User: The target is a lipoprotein from Mucilaginibacter.

Target sequence: MKTTLKPNTLFTALLVALSFAVASCKKDKNAKEAEGIIMNTGTPAADGCGWLIQMNNVMYSPDNLPASFMQDSMQVKVTYNTLTTRFSCGMIAGNGFPQIHLTNIRKK

Starting binder sequence: NSSLITKVEFFLSKYLKARRLYRENRREYRYVRRHGGKNSRAVRAYLRFLRRMIRRYRDRMYYFLRLYREAVAALAAALAAAA

Advisor: All the structures here, and every gain, loss or lack of effect, are computed rather than measured.

User: The first trial makes Phe10Arg, Lys14His and Arg60Leu in the binder. Phe10 rests on target Thr41 and Cys49. Lys14 forms a salt bridge and a backbone hydrogen bond with target Asp47, and Arg60 lies against target Ala46 and Asp47. What happens?

Advisor: Computed binding goes down sharply, and no reliable bound structure emerges. Two positive charges leave the acidic Asp47 while another replaces a packed ring, and any of these could be costly. The starting design remains the reference, the best so far.

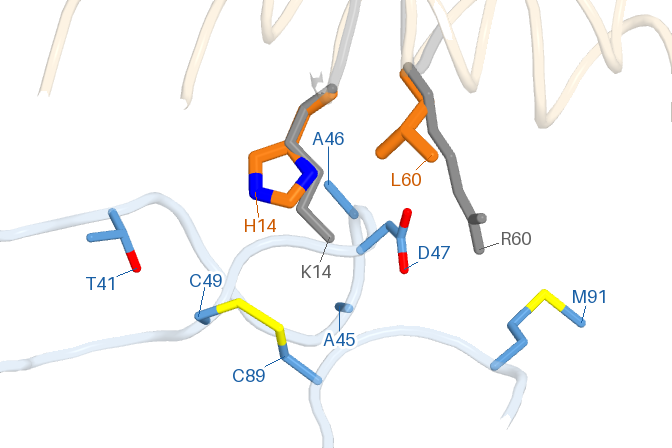
Lys14His and Arg60Leu near target Ala46 and Asp47, with old side chains gray, new ones orange and target residues blue. These views use one predicted model apiece and draw its polar contacts as dashes; the text goes by what most predictions agree on, which may be fewer bonds.

User: What about Lys14Leu with Arg60Leu? Both original residues meet the target loop at Asp47, from different binder helices.

Advisor: This ranks far worse, with the binder's placement uncertain. Phe10 is intact, so these changes are damaging enough without it being altered. Leucine offers neither charge nor side-chain hydrogen bonds, probably leaving the aspartate poorly partnered.

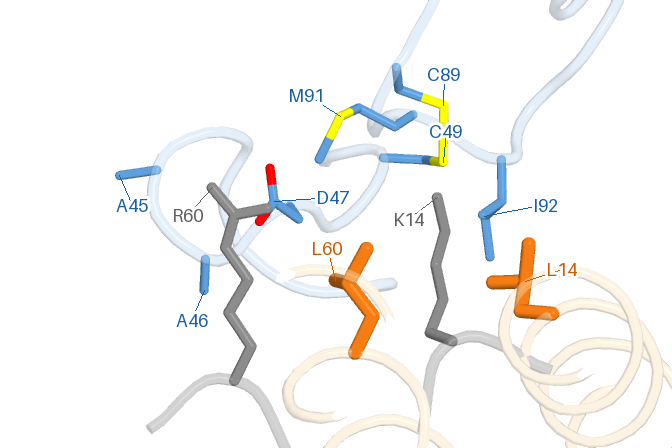
Lys14Leu and Arg60Leu near target Ala45, Ala46 and Asp47.

User: Suppose those same neighbors of target Asp47 become Lys14His and Arg60Tyr.

Advisor: Predicted binding is greatly reduced, and the complex is poorly defined. Both replacements can form hydrogen bonds, but tyrosine is neutral and histidine mostly so. Polarity alone may not satisfy this loop.

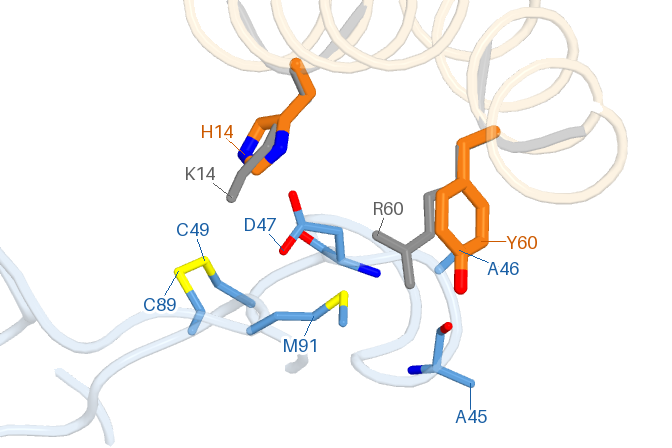
Lys14His and Arg60Tyr beside target Ala46 and Asp47.

User: Next come Lys14Gly, Tyr63Arg and Phe64Tyr. Lys14 pairs with target Asp47. On the second helix, Tyr63 covers target Gly42, Thr43 and Ala46 and hydrogen-bonds to the Thr43 backbone, while Phe64 lies over target Ala46 through Gly48.

Advisor: The set is computed to be strongly unfavorable, without a dependable binding mode. Glycine removes the salt bridge and tends to weaken helices, and arginine may cover small target residues less well than a ring. Their separate effects are unknown.

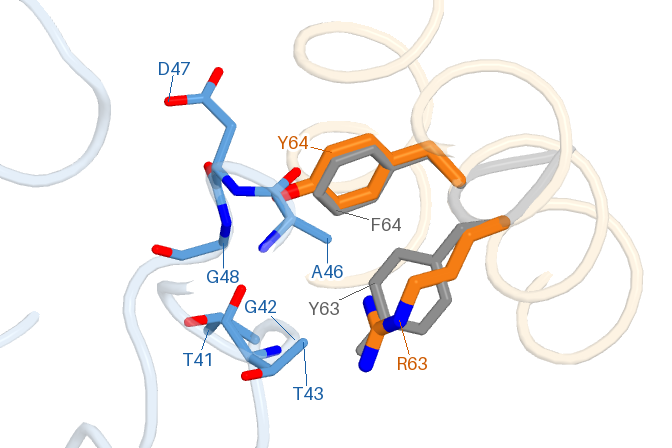
Tyr63Arg and Phe64Tyr near target Gly42, Thr43, Ala46 and Gly48.

User: How do Phe11Thr and Lys14Trp fare? Phe11 sits on Thr41 in a target strand, and Lys14 holds target Asp47.

Advisor: They rank much worse and yield no trustworthy complex. Threonine offers less nonpolar surface, and tryptophan's bulk presumably cannot substitute for a charge pair.

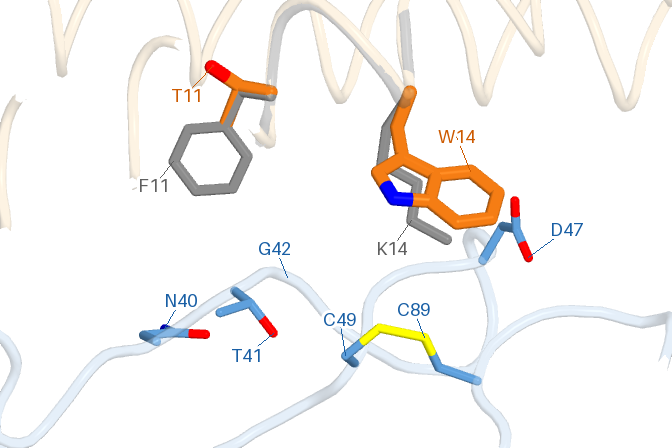
Phe11Thr and Lys14Trp near target Thr41 and Asp47.

User: Consider Lys7Leu, Phe10Leu and Lys14Tyr. Lys7 leans on target Met39 and forms a salt bridge with target Asp72. Phe10 contacts target Thr41 and Cys49, and Lys14 target Asp47.

Advisor: Computed binding drops steeply, leaving the docking unresolved. The first helix gives up salt-bridge partners for both aspartates, along with an aromatic ring, and added greasy surface apparently does not compensate.

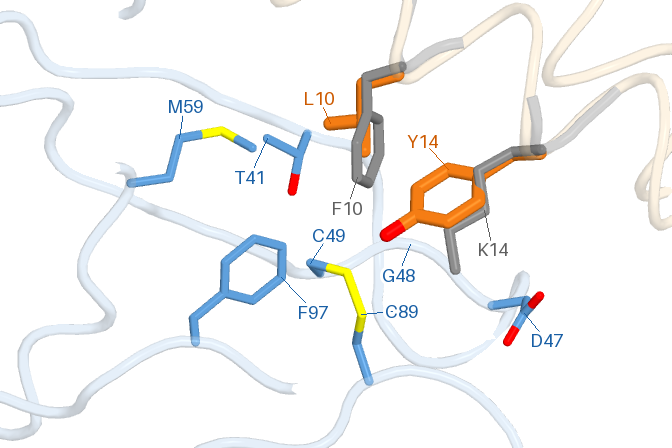
Phe10Leu and Lys14Tyr near target Thr41, Asp47 and Cys49.

User: And Ser3Arg, Phe11Val and Tyr63Phe? Ser3 touches target Ile37, Phe11 touches target Thr41, and Tyr63 bonds to the target's Thr43 backbone.

Advisor: Predicted binding is heavily reduced, with no clear placement. Phenylalanine lacks the hydroxyl that likely makes that bond. However, arginine also brings charge to a nonpolar contact and valine is a poor helix former, so the cause is unsettled.

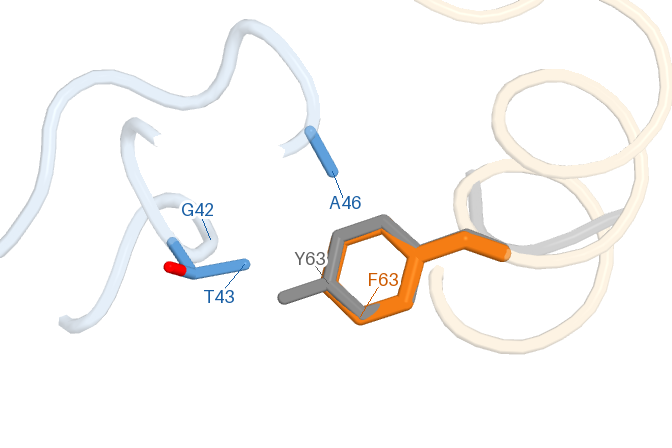
Tyr63Phe beside target Gly42, Thr43 and Ala46.

User: Now take Ser2Leu, Ser3Ile and Phe11Leu. Ser2 only grazes target Gln54 and Asn57, Ser3 meets target Ile37, and Phe11 meets target Thr41.

Advisor: This ranks far better and becomes the reference, carrying all three changes forward. The binder shifts, and Ile3 nestles against target Met39, Gln54, Asn57, Val58 and Met59. Leu11 keeps the Thr41 contact, while Leu2 has no lasting partner.

Binder Thr6 gives up target Met39, Met59 and a hydrogen bond to Gln54, joining binder Lys7 against target Met91. Binder Phe10 also reaches target Gly48. Isoleucine's fit on a largely nonpolar patch is a plausible reason for the gain, though this trial does not isolate it.

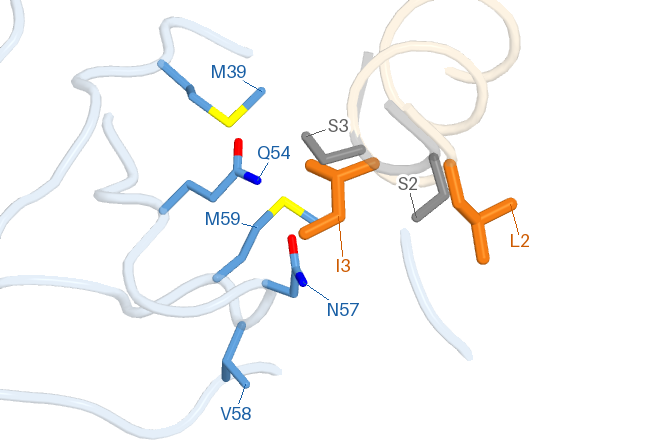
Ser2Leu and Ser3Ile near target Met39, Gln54, Asn57, Val58 and Met59.

User: What follows from Leu11Phe, Arg20Gln and Arg27Ala? Leu11 rests on target Thr41, and neither arginine consistently touches the target.

Advisor: Computed binding goes down a long way, and the arrangement becomes uncertain. The contacts do not readily explain this, since the starting design accommodates Phe11. The ring may suit the shifted binder less well, or the arginines may matter indirectly.

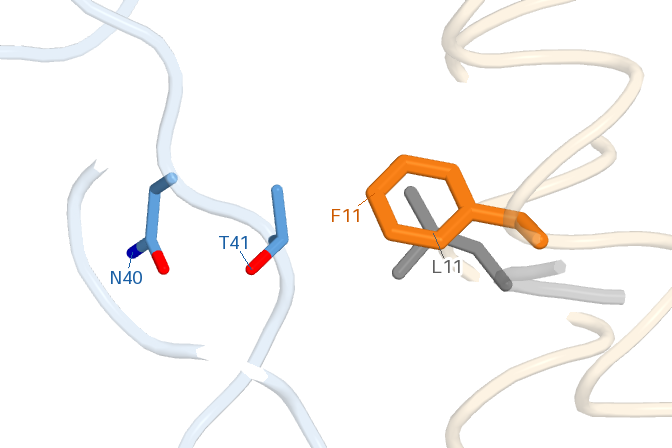
Leu11Phe beside target Asn40 and Thr41.

User: Another trial pairs Lys7Leu with Lys17Arg. Lys7 now touches target Met39 and Met91, bonds to the target's Asn40 backbone and pairs with target Asp72. Lys17 forms a salt bridge with target Asp47.

Advisor: The pair is computed to be very unfavorable, with no convincing complex. Arginine preserves the charge at 17, so suspicion falls more on Leu7, which could touch the methionines but cannot make lysine's polar bonds.

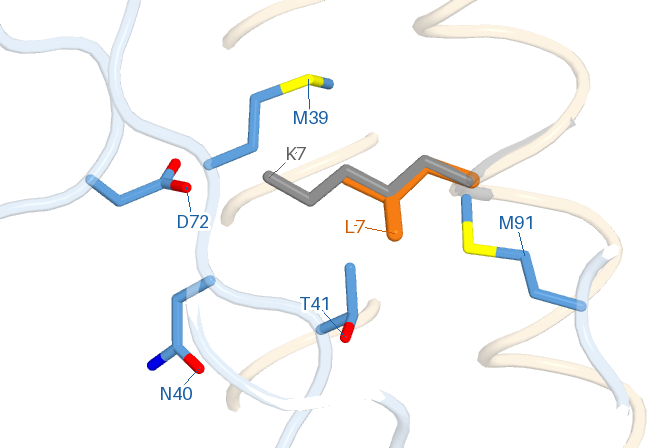
Lys7Leu near target Met39, Asn40, Asp72 and Met91.

User: What of Lys14Arg and Phe64Met? Lys14 lies against target Asp47, with its salt bridge and backbone bond, and Phe64 covers target Ala46 and Gly48.

Advisor: Predicted binding is improved, and both changes enter the reference. Arg14 keeps the same interactions with Asp47, while Met64 touches only Ala46. Binder Arg60 gains a hydrogen bond to the target's Ala45 backbone and contact with Asp47, and binder Tyr63 stops resting on target Thr43 but keeps its bond there.

Arginine's broad charged group suits a carboxylate, and flexible methionine may let Arg60 settle against the loop. Neither change can be credited alone.

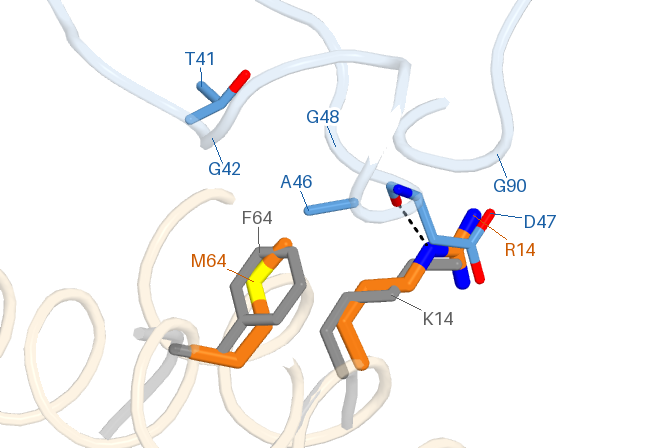
Lys14Arg and Phe64Met near target Ala46, Asp47 and Gly48.

User: Then there are Thr6Val, Arg14Pro and Leu67Asn. Thr6 contacts target Met91, Arg14 holds target Asp47, and Leu67 sits on target Asn40.

Advisor: The variant ranks far worse and cannot be placed reliably. Proline is the likeliest cause, since it both removes the charge and disrupts a helix. That leaves little to conclude about the other changes.

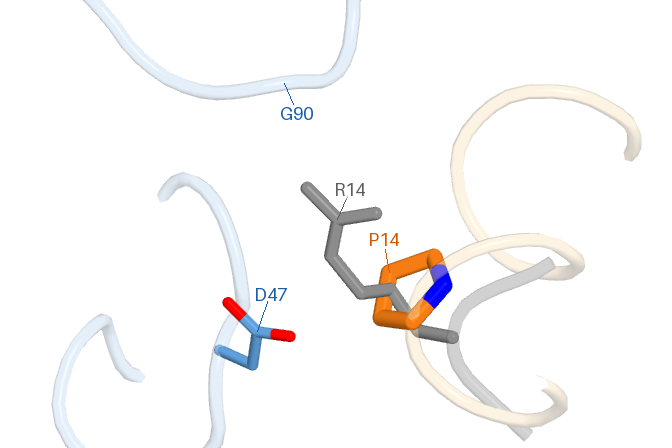
Arg14Pro near target Asp47 and Gly90.

User: How about Ile3Ser, Arg14Lys and Met64Phe? Ile3 spans the target patch around Met39 and Met59, Arg14 pairs with target Asp47, and Met64 touches target Ala46.

Advisor: Computed binding falls substantially. Ser3 reaches only target Met39 and Gln54. Lys14 keeps its Asp47 interactions, and Phe64 regains target Gly48. Binder Lys7 loses its bond to target Asn40, while binder Arg60 moves its backbone bond from target Ala45 to Ala46 and leaves Asp47.

This variant differs from the previous reference only by serine at 3. The drop is large whereas the gain from Arg14 and Met64 is more moderate, which suggests that Ile3's packing matters considerably.

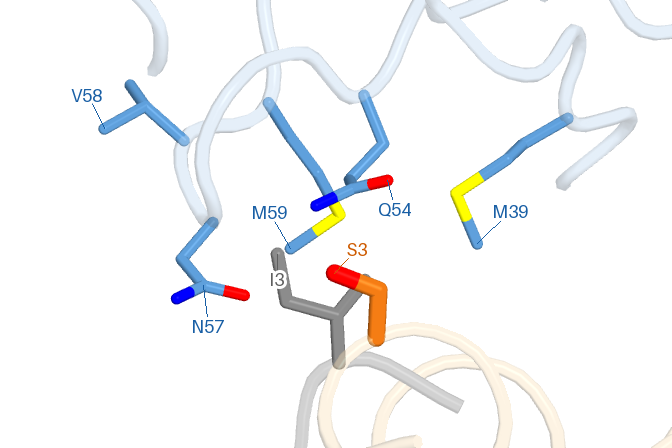
Ile3Ser near target Met39, Gln54, Asn57, Val58 and Met59.

User: What do Lys7His and Lys17Asn do? These lysines form salt bridges with target Asp72 and Asp47, respectively.

Advisor: Predicted binding is sharply reduced, and no well-defined complex remains. Both replacements are shorter and largely uncharged, so they probably cannot sustain either bridge.

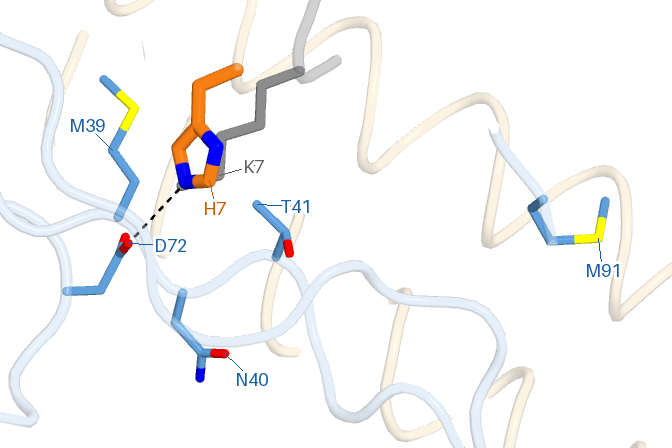
Lys7His near target Met39, Asn40 and Asp72.

User: Take Phe10Ile with Ala74Arg. Phe10 now fits among target Thr41, Gly48, Cys49, Gly90 and Met91, while Ala74 just brushes target Ser73.

Advisor: This ranks much worse, with the binding mode in doubt. Branched isoleucine may fill that site less well than a flat ring, which can lie close against glycines. A bulky arginine at the interface edge could also interfere.

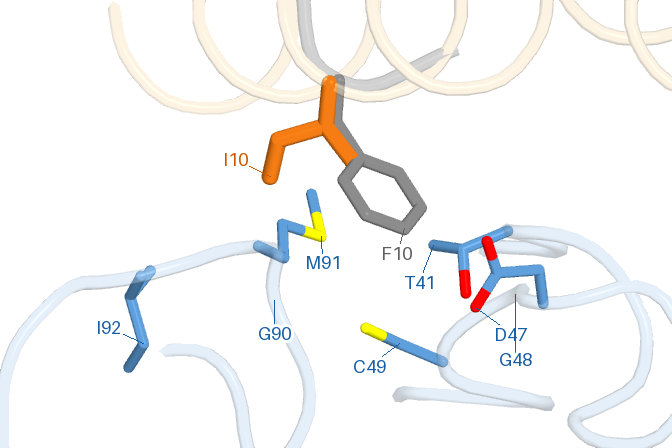
Phe10Ile near target Thr41, Gly48, Cys49, Gly90 and Met91.

User: And Phe10Gln with Lys17Ser? Phe10 occupies that same site, and Lys17 reaches target Asp47.

Advisor: Together they are computed to be highly unfavorable, giving no credible placement. Glutamine puts a polar amide on a mostly nonpolar surface, and serine cannot form the salt bridge. Either could account for the loss.

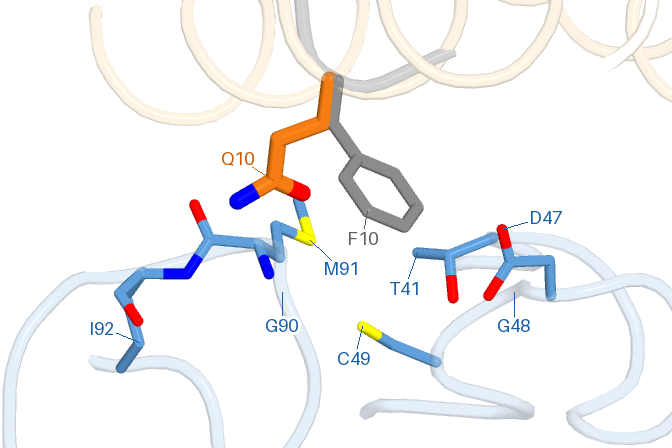
Phe10Gln near target Thr41, Cys49 and Met91.

User: Consider Lys7Arg and Phe10Tyr. Lys7 links target Asn40 and Asp72 while touching Met39 and Met91, and Phe10 sits between the target's Cys49 strand and Met91 loop.

Advisor: Computed binding goes down markedly, and the complex is again uncertain. Charge and ring both survive, so the contacts offer no clear explanation. There may be too little room for arginine's wider tip or tyrosine's hydroxyl.

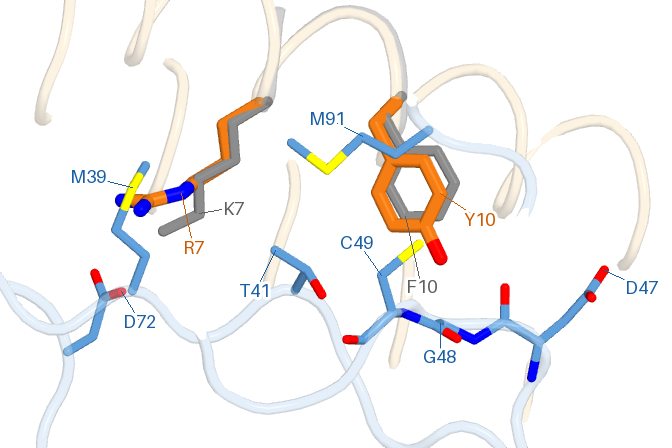
Lys7Arg and Phe10Tyr near target Met39, Thr41, Cys49, Asp72 and Met91.

User: What about Arg60Lys, Tyr63Val and Leu67Ile? Arg60 bonds to the target's Ala45 backbone and touches Ala46 and Asp47. Tyr63 covers target Gly42 and Ala46 and bonds to the Thr43 backbone, while Leu67 meets target Asn40.

Advisor: Predicted binding is greatly reduced, with no dependable structure of the pair. Valine has neither tyrosine's reach nor its hydroxyl, and lysine may not reproduce arginine's bonding geometry. Valine and isoleucine also favor helices less than leucine does, though no single cause is isolated.

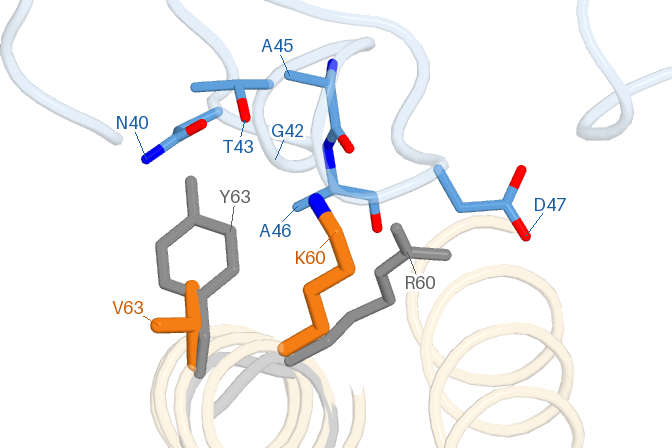
Arg60Lys and Tyr63Val near target Gly42, Thr43, Ala45 and Ala46.

User: Which design ranks best overall, and what does this target want from a binder?

Advisor: The best carries Ser2Leu, Ser3Ile, Phe11Leu, Lys14Arg and Phe64Met. It ranks far better than the start, and its interface is predicted with confidence.

Final binder sequence: NLILITKVEFLLSRYLKARRLYRENRREYRYVRRHGGKNSRAVRAYLRFLRRMIRRYRDRMYYMLRLYREAVAALAAALAAAA

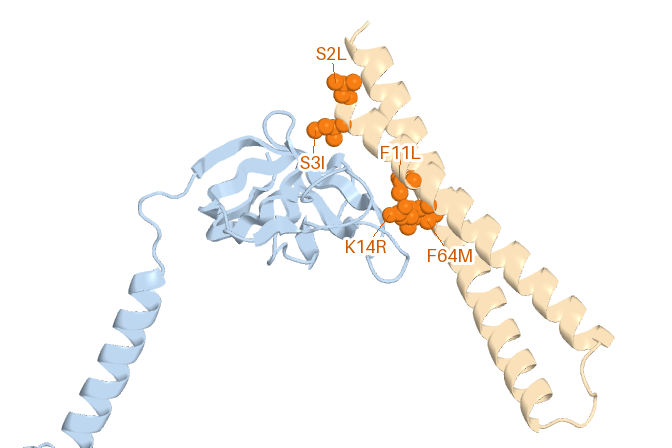
The whole final complex, with the target pale blue, the binder pale orange and side chains that differ from the start as orange spheres.

The predictions favor a first helix that combines nonpolar packing with well-placed positive charges. Binder position 3 wants a hydrophobic side chain such as isoleucine on the target patch around Met39, Val58 and Met59. Phenylalanine is preferred at 10, among target Thr41, Gly48, Cys49, Gly90 and Met91, with leucine at 11 against Thr41. Lysine at 7 serves target Asp72 and the Asn40 backbone, while arginine or lysine at 14 and lysine at 17 meet target Asp47.

On the second helix, the predictions favor Arg60 and Tyr63 for hydrogen bonds to the backbone of the target loop at Ala45 and Thr43. Met64 against target Ala46 and Leu67 against target Asn40 complete that side.

They disfavor removing positive charge near the two aspartates, shrinking position 3 to serine, replacing Phe10 or Tyr63, and putting proline or glycine at 14. Even similar side chains are no safe assumption at 7, 10, 60 and 63. Because the changes come in groups, most of these preferences are inferences, with the most direct support for isoleucine at position 3.